The surface that the binder covers on its target, a GNAT family N-acetyltransferase, has two characters: a greasy patch built largely on strands, and beside it a stretch rich in arginine. Enzymes of this family move an acetyl group from acetyl-CoA to an acceptor. Every structure and every outcome below is computed, not measured, so whether any design really binds is unknown.

Target sequence: MADWELRPAEDADVEQIAELRAVTMRPDLERLGRFDPDRVRQRLRNGFAAEHTWVIEVEGAFAGCVALRPDVDAHWLEHFYLDPRWHGRGIGSAVLGTLLERCDREHLVVRVNVLHGSRARWLYERHGFTAVTETPVDIFMLRAPR

Starting binder, an 83-residue minibinder: MDIYDLLNIPNPEQGAAYVIRVARRNGFSRRQAEKIARAYERLWRAFRRRRRRGDDDFSFFFLDDEEEEDMRLVLRVLFAAAQ

On the target, Trp76, Val132, Phe140, Met141 and Leu142 form the greasy patch, and the binder's last helix lies over it, with Phe79 touching all five. The target's Arg34 and Arg43 belong to the charged stretch, which faces a binder loop running from about residue 55 to 63. The starting design is the first baseline. Each mutant below carries one or more swaps and is compared with the baseline of that moment.

Problem: A mutant carries p.Asp55Leu and p.Asp57Gln in the binder's loop and p.Ala82Ser near the end of its last helix. Does the baseline change hands?

Solution: No, this is a large predicted loss. In the baseline, binder Asp55 and Asp57 both form salt bridges with the target's Arg34. Leu55 makes no steady contact, and Gln57 rests against target Val137 instead. Ser82 still touches target Val132, as Ala82 does. A likely reason is that Arg34 loses both of its acidic partners, though the mutant doesn't separate the swaps.

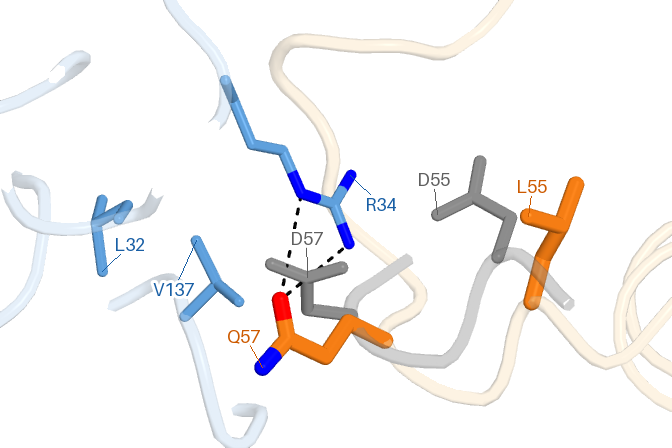
Close-up of p.Asp57Gln and p.Asp55Leu near target Leu32, Arg34 and Val137, with the old side chains gray, the new ones orange and the target's residues blue. The close-ups each come from a single predicted structure, whose polar contacts are dashed; only those that persist from model to model count as bonds in the text.

Problem: Two neighboring loop phenylalanines become acids, p.Phe61Glu and p.Phe62Asp. What does the target make of them?

Solution: The mutant shows a predicted gain and becomes the baseline, carrying both swaps. Phe61 sits against the target's Met25, Asn113 and Leu115, and Phe62 against Leu29 and Arg34. Glu61 instead forms a salt bridge with target Arg21 and touches Arg43, while Asp62 forms salt bridges with Arg34 and Arg39. Negative side chains probably suit this arginine-rich stretch better than aromatic ones.

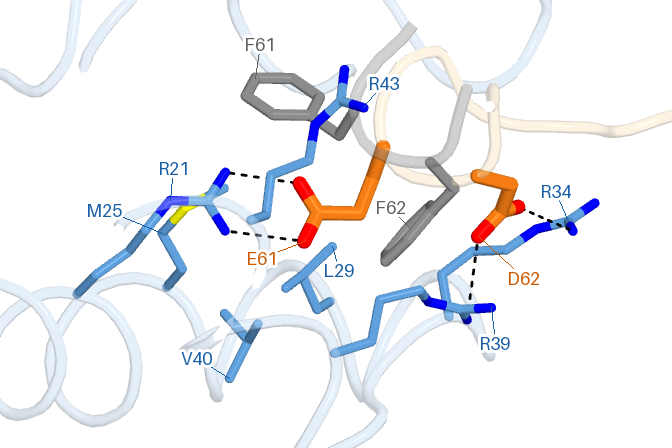
Close-up of p.Phe61Glu and p.Phe62Asp among target Arg21, Leu29, Arg34, Arg39 and Arg43.

Problem: Next come p.Leu63Gly at the end of the loop, and p.Arg72Phe and p.Leu75Arg on the last helix. Do these three swaps help?

Solution: They bring a large predicted loss, and the baseline stays. Leu63 has a backbone hydrogen bond to target Arg43. Arg72 lies on target Trp76 and forms a salt bridge with Glu78, despite having Arg69 close by, and Leu75 covers Trp76 and Phe140. The mutant's placement is too uncertain for its new contacts to be read. One plausible factor is the charge that Arg75 would bring to a greasy patch.

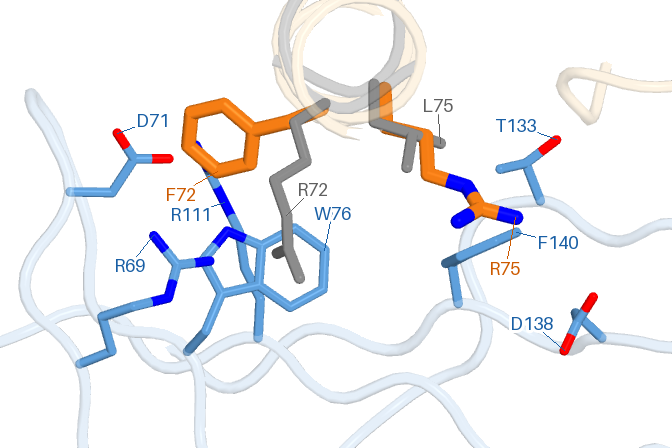
Close-up of p.Leu75Arg and p.Arg72Phe, laid onto the earlier design's pose, near target Arg69, Trp76 and Phe140.

Problem: A mutant combines p.Ser59Met and p.Glu61Tyr in the loop with p.Phe79Lys on the last helix. Better or worse?

Solution: Worse, with a large predicted loss. In the baseline, Ser59 touches target Arg34 and Val137, Glu61 pairs with Arg21, and Phe79 covers Trp76, Val132, Phe140, Met141 and Leu142 and also meets Arg111. No reliable placement comes out for the mutant, so its contacts stay unknown. The swaps remove a negative charge facing arginine and put a positive one at a greasy patch, and either could contribute.

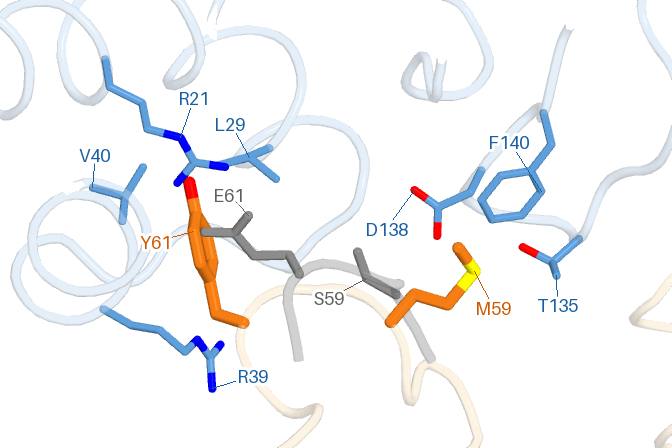
Close-up of p.Glu61Tyr and p.Ser59Met, laid onto the earlier design's pose, near target Arg21, Leu29, Arg39 and Phe140.

Problem: In the loop, p.Phe60Asn and p.Glu61Gln each put an amide in place of the existing side chain. Does the interface accept them?

Solution: The prediction is a large loss, so the baseline keeps Phe60 and Glu61. Asn60 retains the backbone hydrogen bonds to target Arg43 and Asp138 and still touches Phe140, but leaves Asn113. Gln61 has a hydrogen bond to target Arg21 where Glu61 has a salt bridge. The missing negative charge at 61 is a reasonable suspect, but the swaps come together.

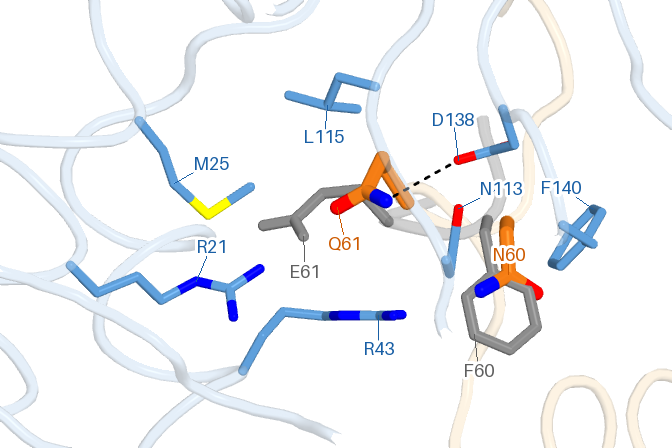
Close-up of p.Glu61Gln and p.Phe60Asn near target Arg21, Arg43, Asn113 and Phe140.

Problem: What happens when p.Phe60Lys and p.Leu63Asn enter the same loop?

Solution: Hardly anything: there is no clear predicted change, and the baseline stands. Lys60 retains the backbone hydrogen bonds to target Arg43 and Asp138 and the contact with Phe140, though its charge now sits near that of Arg43. Asn63 keeps its backbone hydrogen bond to Arg43. The preserved backbone contacts may explain the tolerance.

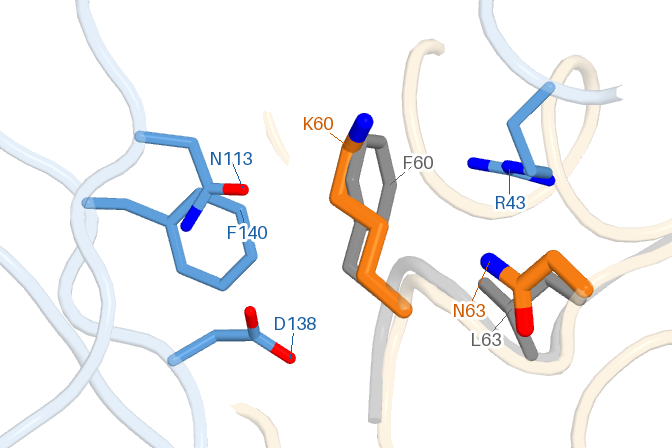
Close-up of p.Phe60Lys and p.Leu63Asn near target Arg43, Asn113, Asp138 and Phe140.

Problem: This mutant has p.Ile9Pro, far from the loop, together with p.Glu61Phe and p.Asp62Phe. How does it fare?

Solution: It suffers a large predicted loss. Phe61 returns to target Met25, Asn113 and Leu115, and Phe62 to Leu29 and Arg34, so the salt bridges with Arg21, Arg34 and Arg39 vanish. Losing those charge pairs probably costs something. Position 9 has no steady target contact before or after, so any effect of Pro9 would have to come through the binder's own shape.

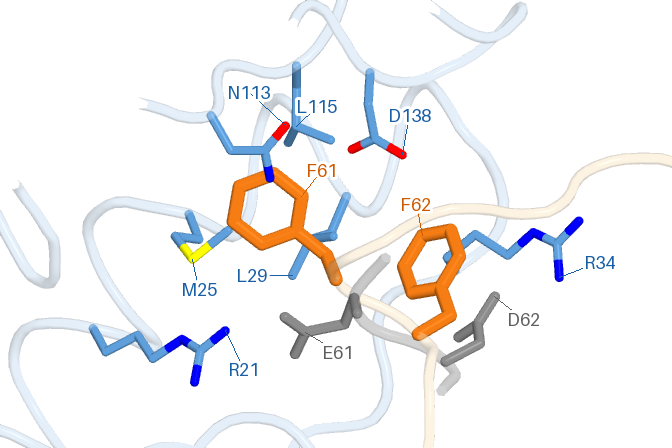
Close-up of p.Glu61Phe and p.Asp62Phe near target Arg21, Met25, Leu29, Arg34 and Asn113.

Problem: Now p.Leu63Ile in the loop joins p.Arg72Ala on the last helix. Can the interface spare the arginine?

Solution: Seemingly not, since the pair gives a predicted loss. Arg72 lies on target Trp76 and forms a salt bridge with Glu78; Ala72 has no steady contact. Ile63 loses the backbone hydrogen bond to Arg43 and only grazes that residue. Alanine is too short and uncharged to replace arginine here, which may account for part of the loss.

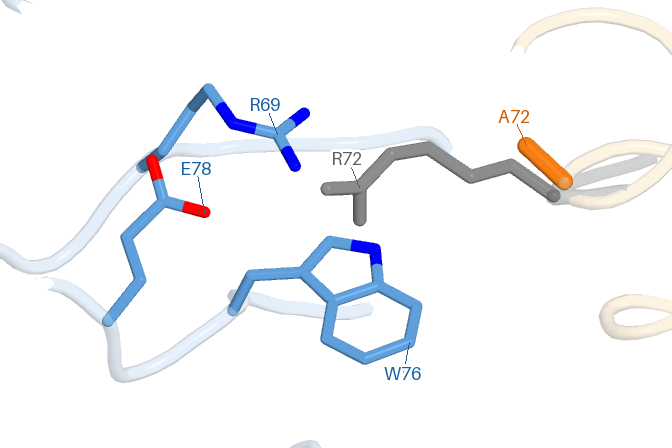
Close-up of p.Arg72Ala near target Arg69, Trp76 and Glu78.

Problem: A mutant takes p.Asp55Ser in the loop and p.Phe79Ile on the last helix. Is a smaller greasy side chain enough at 79?

Solution: Apparently not: this is a large predicted loss. Ile79 still meets target Arg111, Val132 and Leu142, but no longer reaches Trp76, Phe140 or Met141. Ser55 drops the salt bridge with Arg34, although binder Asp57 picks one up. Isoleucine's smaller size probably leaves the patch less well covered.

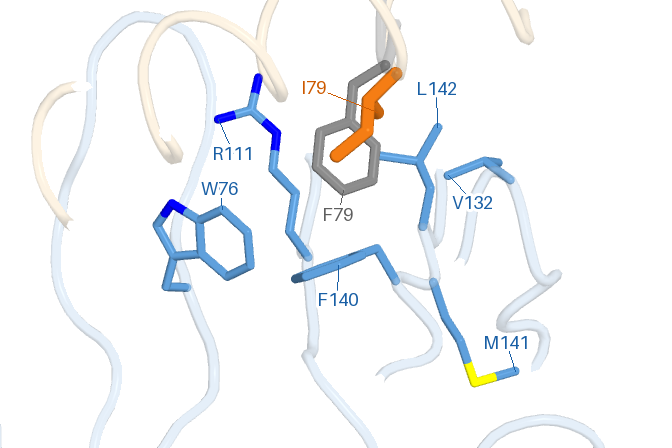
Close-up of p.Phe79Ile near target Trp76, Arg111, Phe140, Met141 and Leu142.

Problem: Two loop side chains shrink, p.Ser59Ala and p.Phe60Thr. What follows?

Solution: A predicted gain follows, and the baseline now carries Ala59 and Thr60. Ala59 keeps Ser59's contacts with target Arg34 and Val137. Thr60 preserves the backbone hydrogen bonds to Arg43 and Asp138 and adds hydrogen bonds to Asn113 and Asp138, while still touching Phe140. A small polar side chain plausibly suits these polar neighbors, but the swaps aren't tested apart.

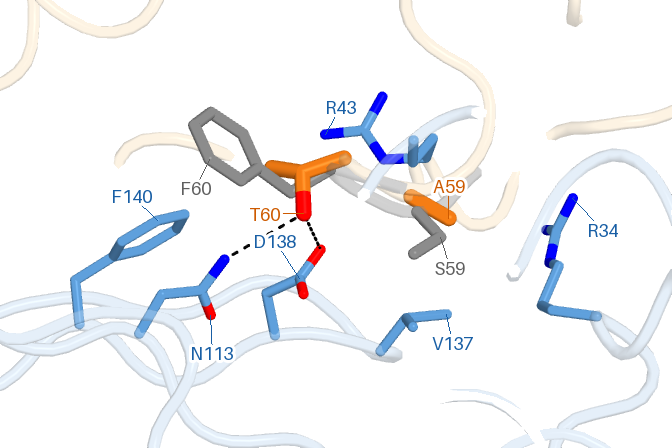
Close-up of p.Phe60Thr and p.Ser59Ala near target Arg34, Asn113, Val137, Asp138 and Phe140.

Problem: Here p.Ala59Ser and p.Thr60Phe restore earlier loop residues, and p.Phe79Ile comes with them. Where does that leave the mutant?

Solution: Far behind, with a large predicted loss. Phe60 gives up the side-chain hydrogen bonds to target Asn113 and Asp138, while Ser59 gains one to Asp138. Ile79 again loses Trp76, Phe140 and Met141. The loop reversal alone undoes only a plain gain, so the smaller side chain at 79 probably adds to the damage.

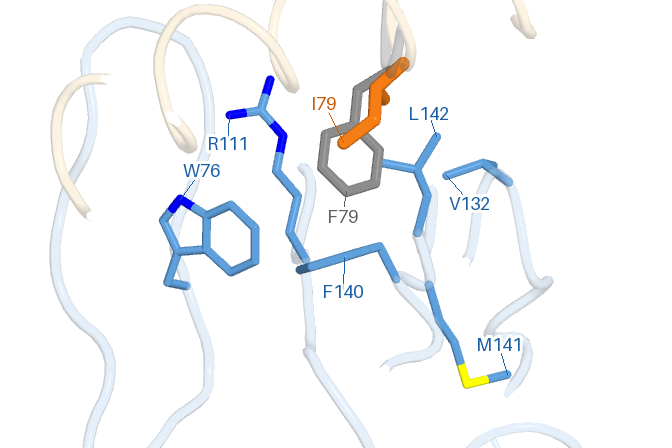
Close-up of p.Phe79Ile near target Trp76, Val132, Phe140, Met141 and Leu142.

Problem: Two acids become leucines, p.Asp55Leu in the loop and p.Glu68Leu on the last helix. Does the lost charge matter?

Solution: Not visibly; the prediction is level, and the baseline remains. Asp55's salt bridge with target Arg34 goes, as does Glu68's with Arg43. Glu61 also loses its salt bridge with Arg43 but gains a backbone hydrogen bond to it. Other acids in the loop may be compensating for the missing charge.

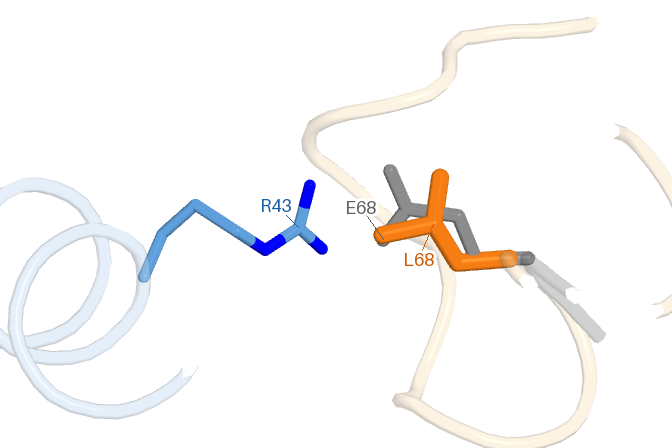
Close-up of p.Glu68Leu near target Arg43.

Problem: What if p.Asp62Gln in the loop meets p.Phe79Gln on the last helix?

Solution: The result is a large predicted loss. The baseline's Asp62 forms salt bridges with target Arg34 and Arg39, and its Phe79 covers the greasy patch. The mutant can't be placed reliably, so its own contacts give no explanation. Glutamine is neutral at one site and polar at the other, a poor match for both on simple chemistry.

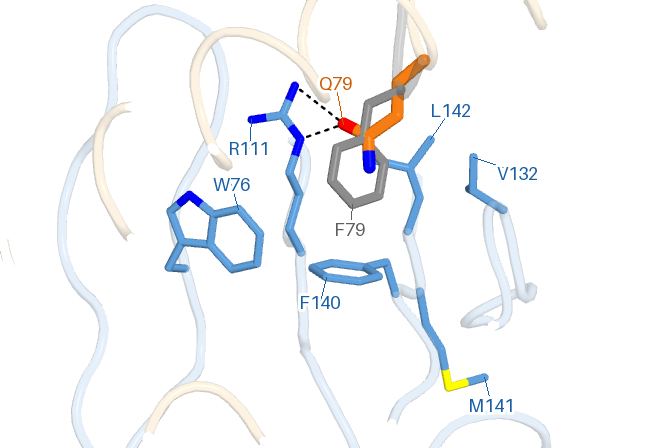
Close-up of p.Phe79Gln near target Trp76, Arg111, Val132, Phe140 and Leu142.

Problem: On the last helix, neighbors p.Leu78Ser and p.Phe79Gln both turn polar. Does the patch tolerate that?

Solution: It doesn't, going by a large predicted loss. Gln79 has a hydrogen bond to target Arg111 and still touches Val132, but leaves Trp76, Phe140, Met141 and Leu142. Ser78 has only marginal contact with Thr133, and binder Ile3 loses its own contacts there. Polar side chains are probably a weak substitute over so greasy a surface.

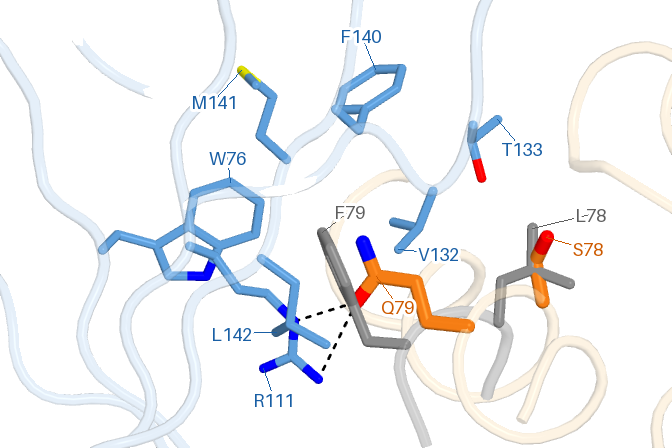
Close-up of p.Phe79Gln and p.Leu78Ser near target Trp76, Arg111, Thr133, Phe140 and Leu142.

Problem: The loop receives p.Asp55Glu, p.Ala59Glu and p.Leu63Val. Is more acid better still?

Solution: Not in this mutant, which shows a large predicted loss. Glu59 stays near target Arg34 and Val137 but brings its negative charge close to that of Asp138. Glu55 loses the salt bridge with Arg34, Val63 keeps the backbone hydrogen bond to Arg43, and Glu61 loses its salt bridge with Arg43. Repulsion at Asp138 is a likely contributor, not a proven one.

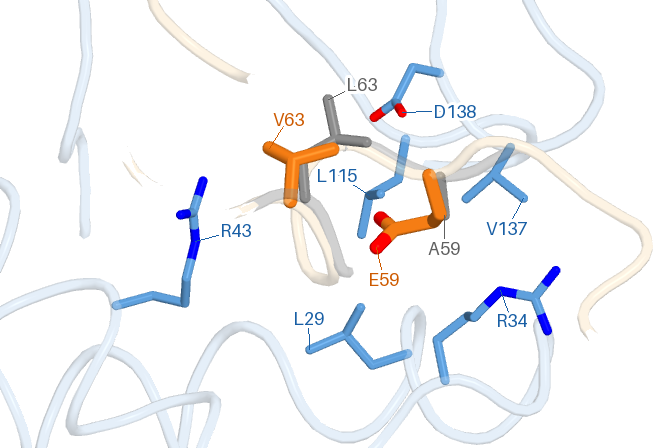
Close-up of p.Ala59Glu and p.Leu63Val near target Arg34, Arg43, Val137 and Asp138.

Problem: A mutant has p.Tyr4Asp on the first helix, p.Arg51Lys on the third and p.Asp55Ile in the loop. Does it displace the baseline?

Solution: It does, with a predicted gain, and all three swaps are kept. Asp4 still touches target Thr135 but leaves Pro136. Position 51 has no steady contact either way. Ile55 gives up the salt bridge with Arg34, and Asp57 trades its own for a backbone hydrogen bond. These contacts don't explain the gain, and no swap can claim it.

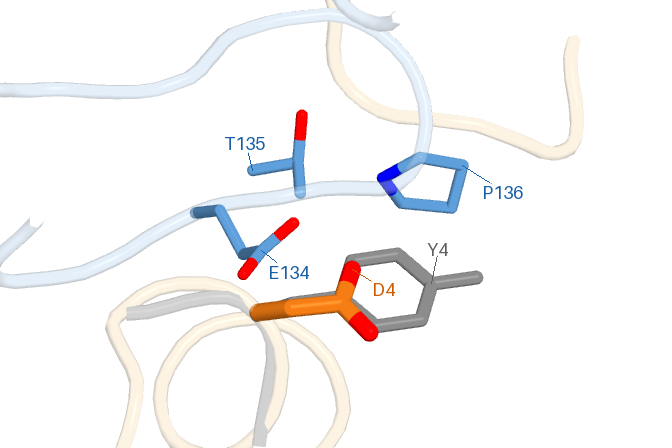
Close-up of p.Tyr4Asp near target Glu134, Thr135 and Pro136.

This last baseline is the best design overall, a large predicted gain over the start. It differs by Asp4, Lys51, Ile55, Ala59, Thr60, Glu61 and Asp62.

Final binder: MDIDDLLNIPNPEQGAAYVIRVARRNGFSRRQAEKIARAYERLWRAFRRRKRRGIDDFATEDLDDEEEEDMRLVLRVLFAAAQ

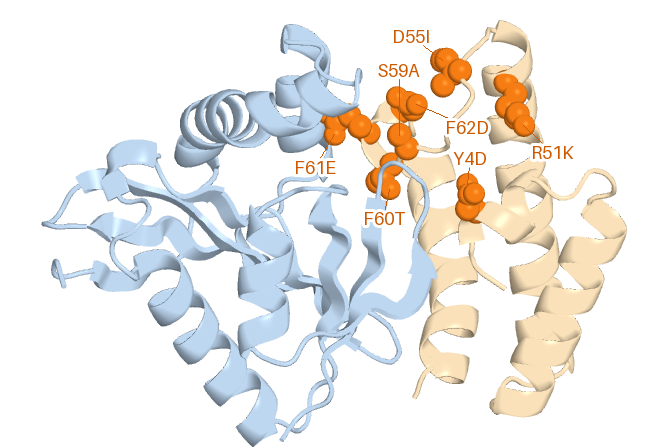
The whole final complex, with the target pale blue, the binder pale orange and the side chains that differ from the start shown as orange spheres.

What does this target want from a binder? The predictions favor a large aromatic side chain at binder position 79, over target Trp76, Phe140, Met141 and Leu142. Lysine, isoleucine and glutamine there all appear in large losses, though never alone. Leu75 and Leu78 serve the same greasy surface, and polar replacements at either appear only in losing combinations. Arg72 seems worth keeping for target Trp76 and Glu78.

In the loop, the predictions favor acids at 61 and 62, facing target Arg21, Arg34, Arg39 and Arg43. Neutral replacements at either position always accompany large losses, again in company. Position 59 appears to want a small side chain; methionine and glutamate both sit in losing mutants, and an acid there lies close to target Asp138. Threonine suits 60 in the best design, while lysine is tolerated alongside Asn63. At 63 the backbone hydrogen bond to Arg43 looks useful but not sufficient.

An acid at 55 seems dispensable once 61 and 62 are acidic, since leucine and isoleucine there each appear in a mutant that holds level or gains. The benefit of Asp4 and Lys51 remains unexplained. Above all, the predictions advise against polar or charged side chains over the greasy patch, and against giving up the acids that face the arginines.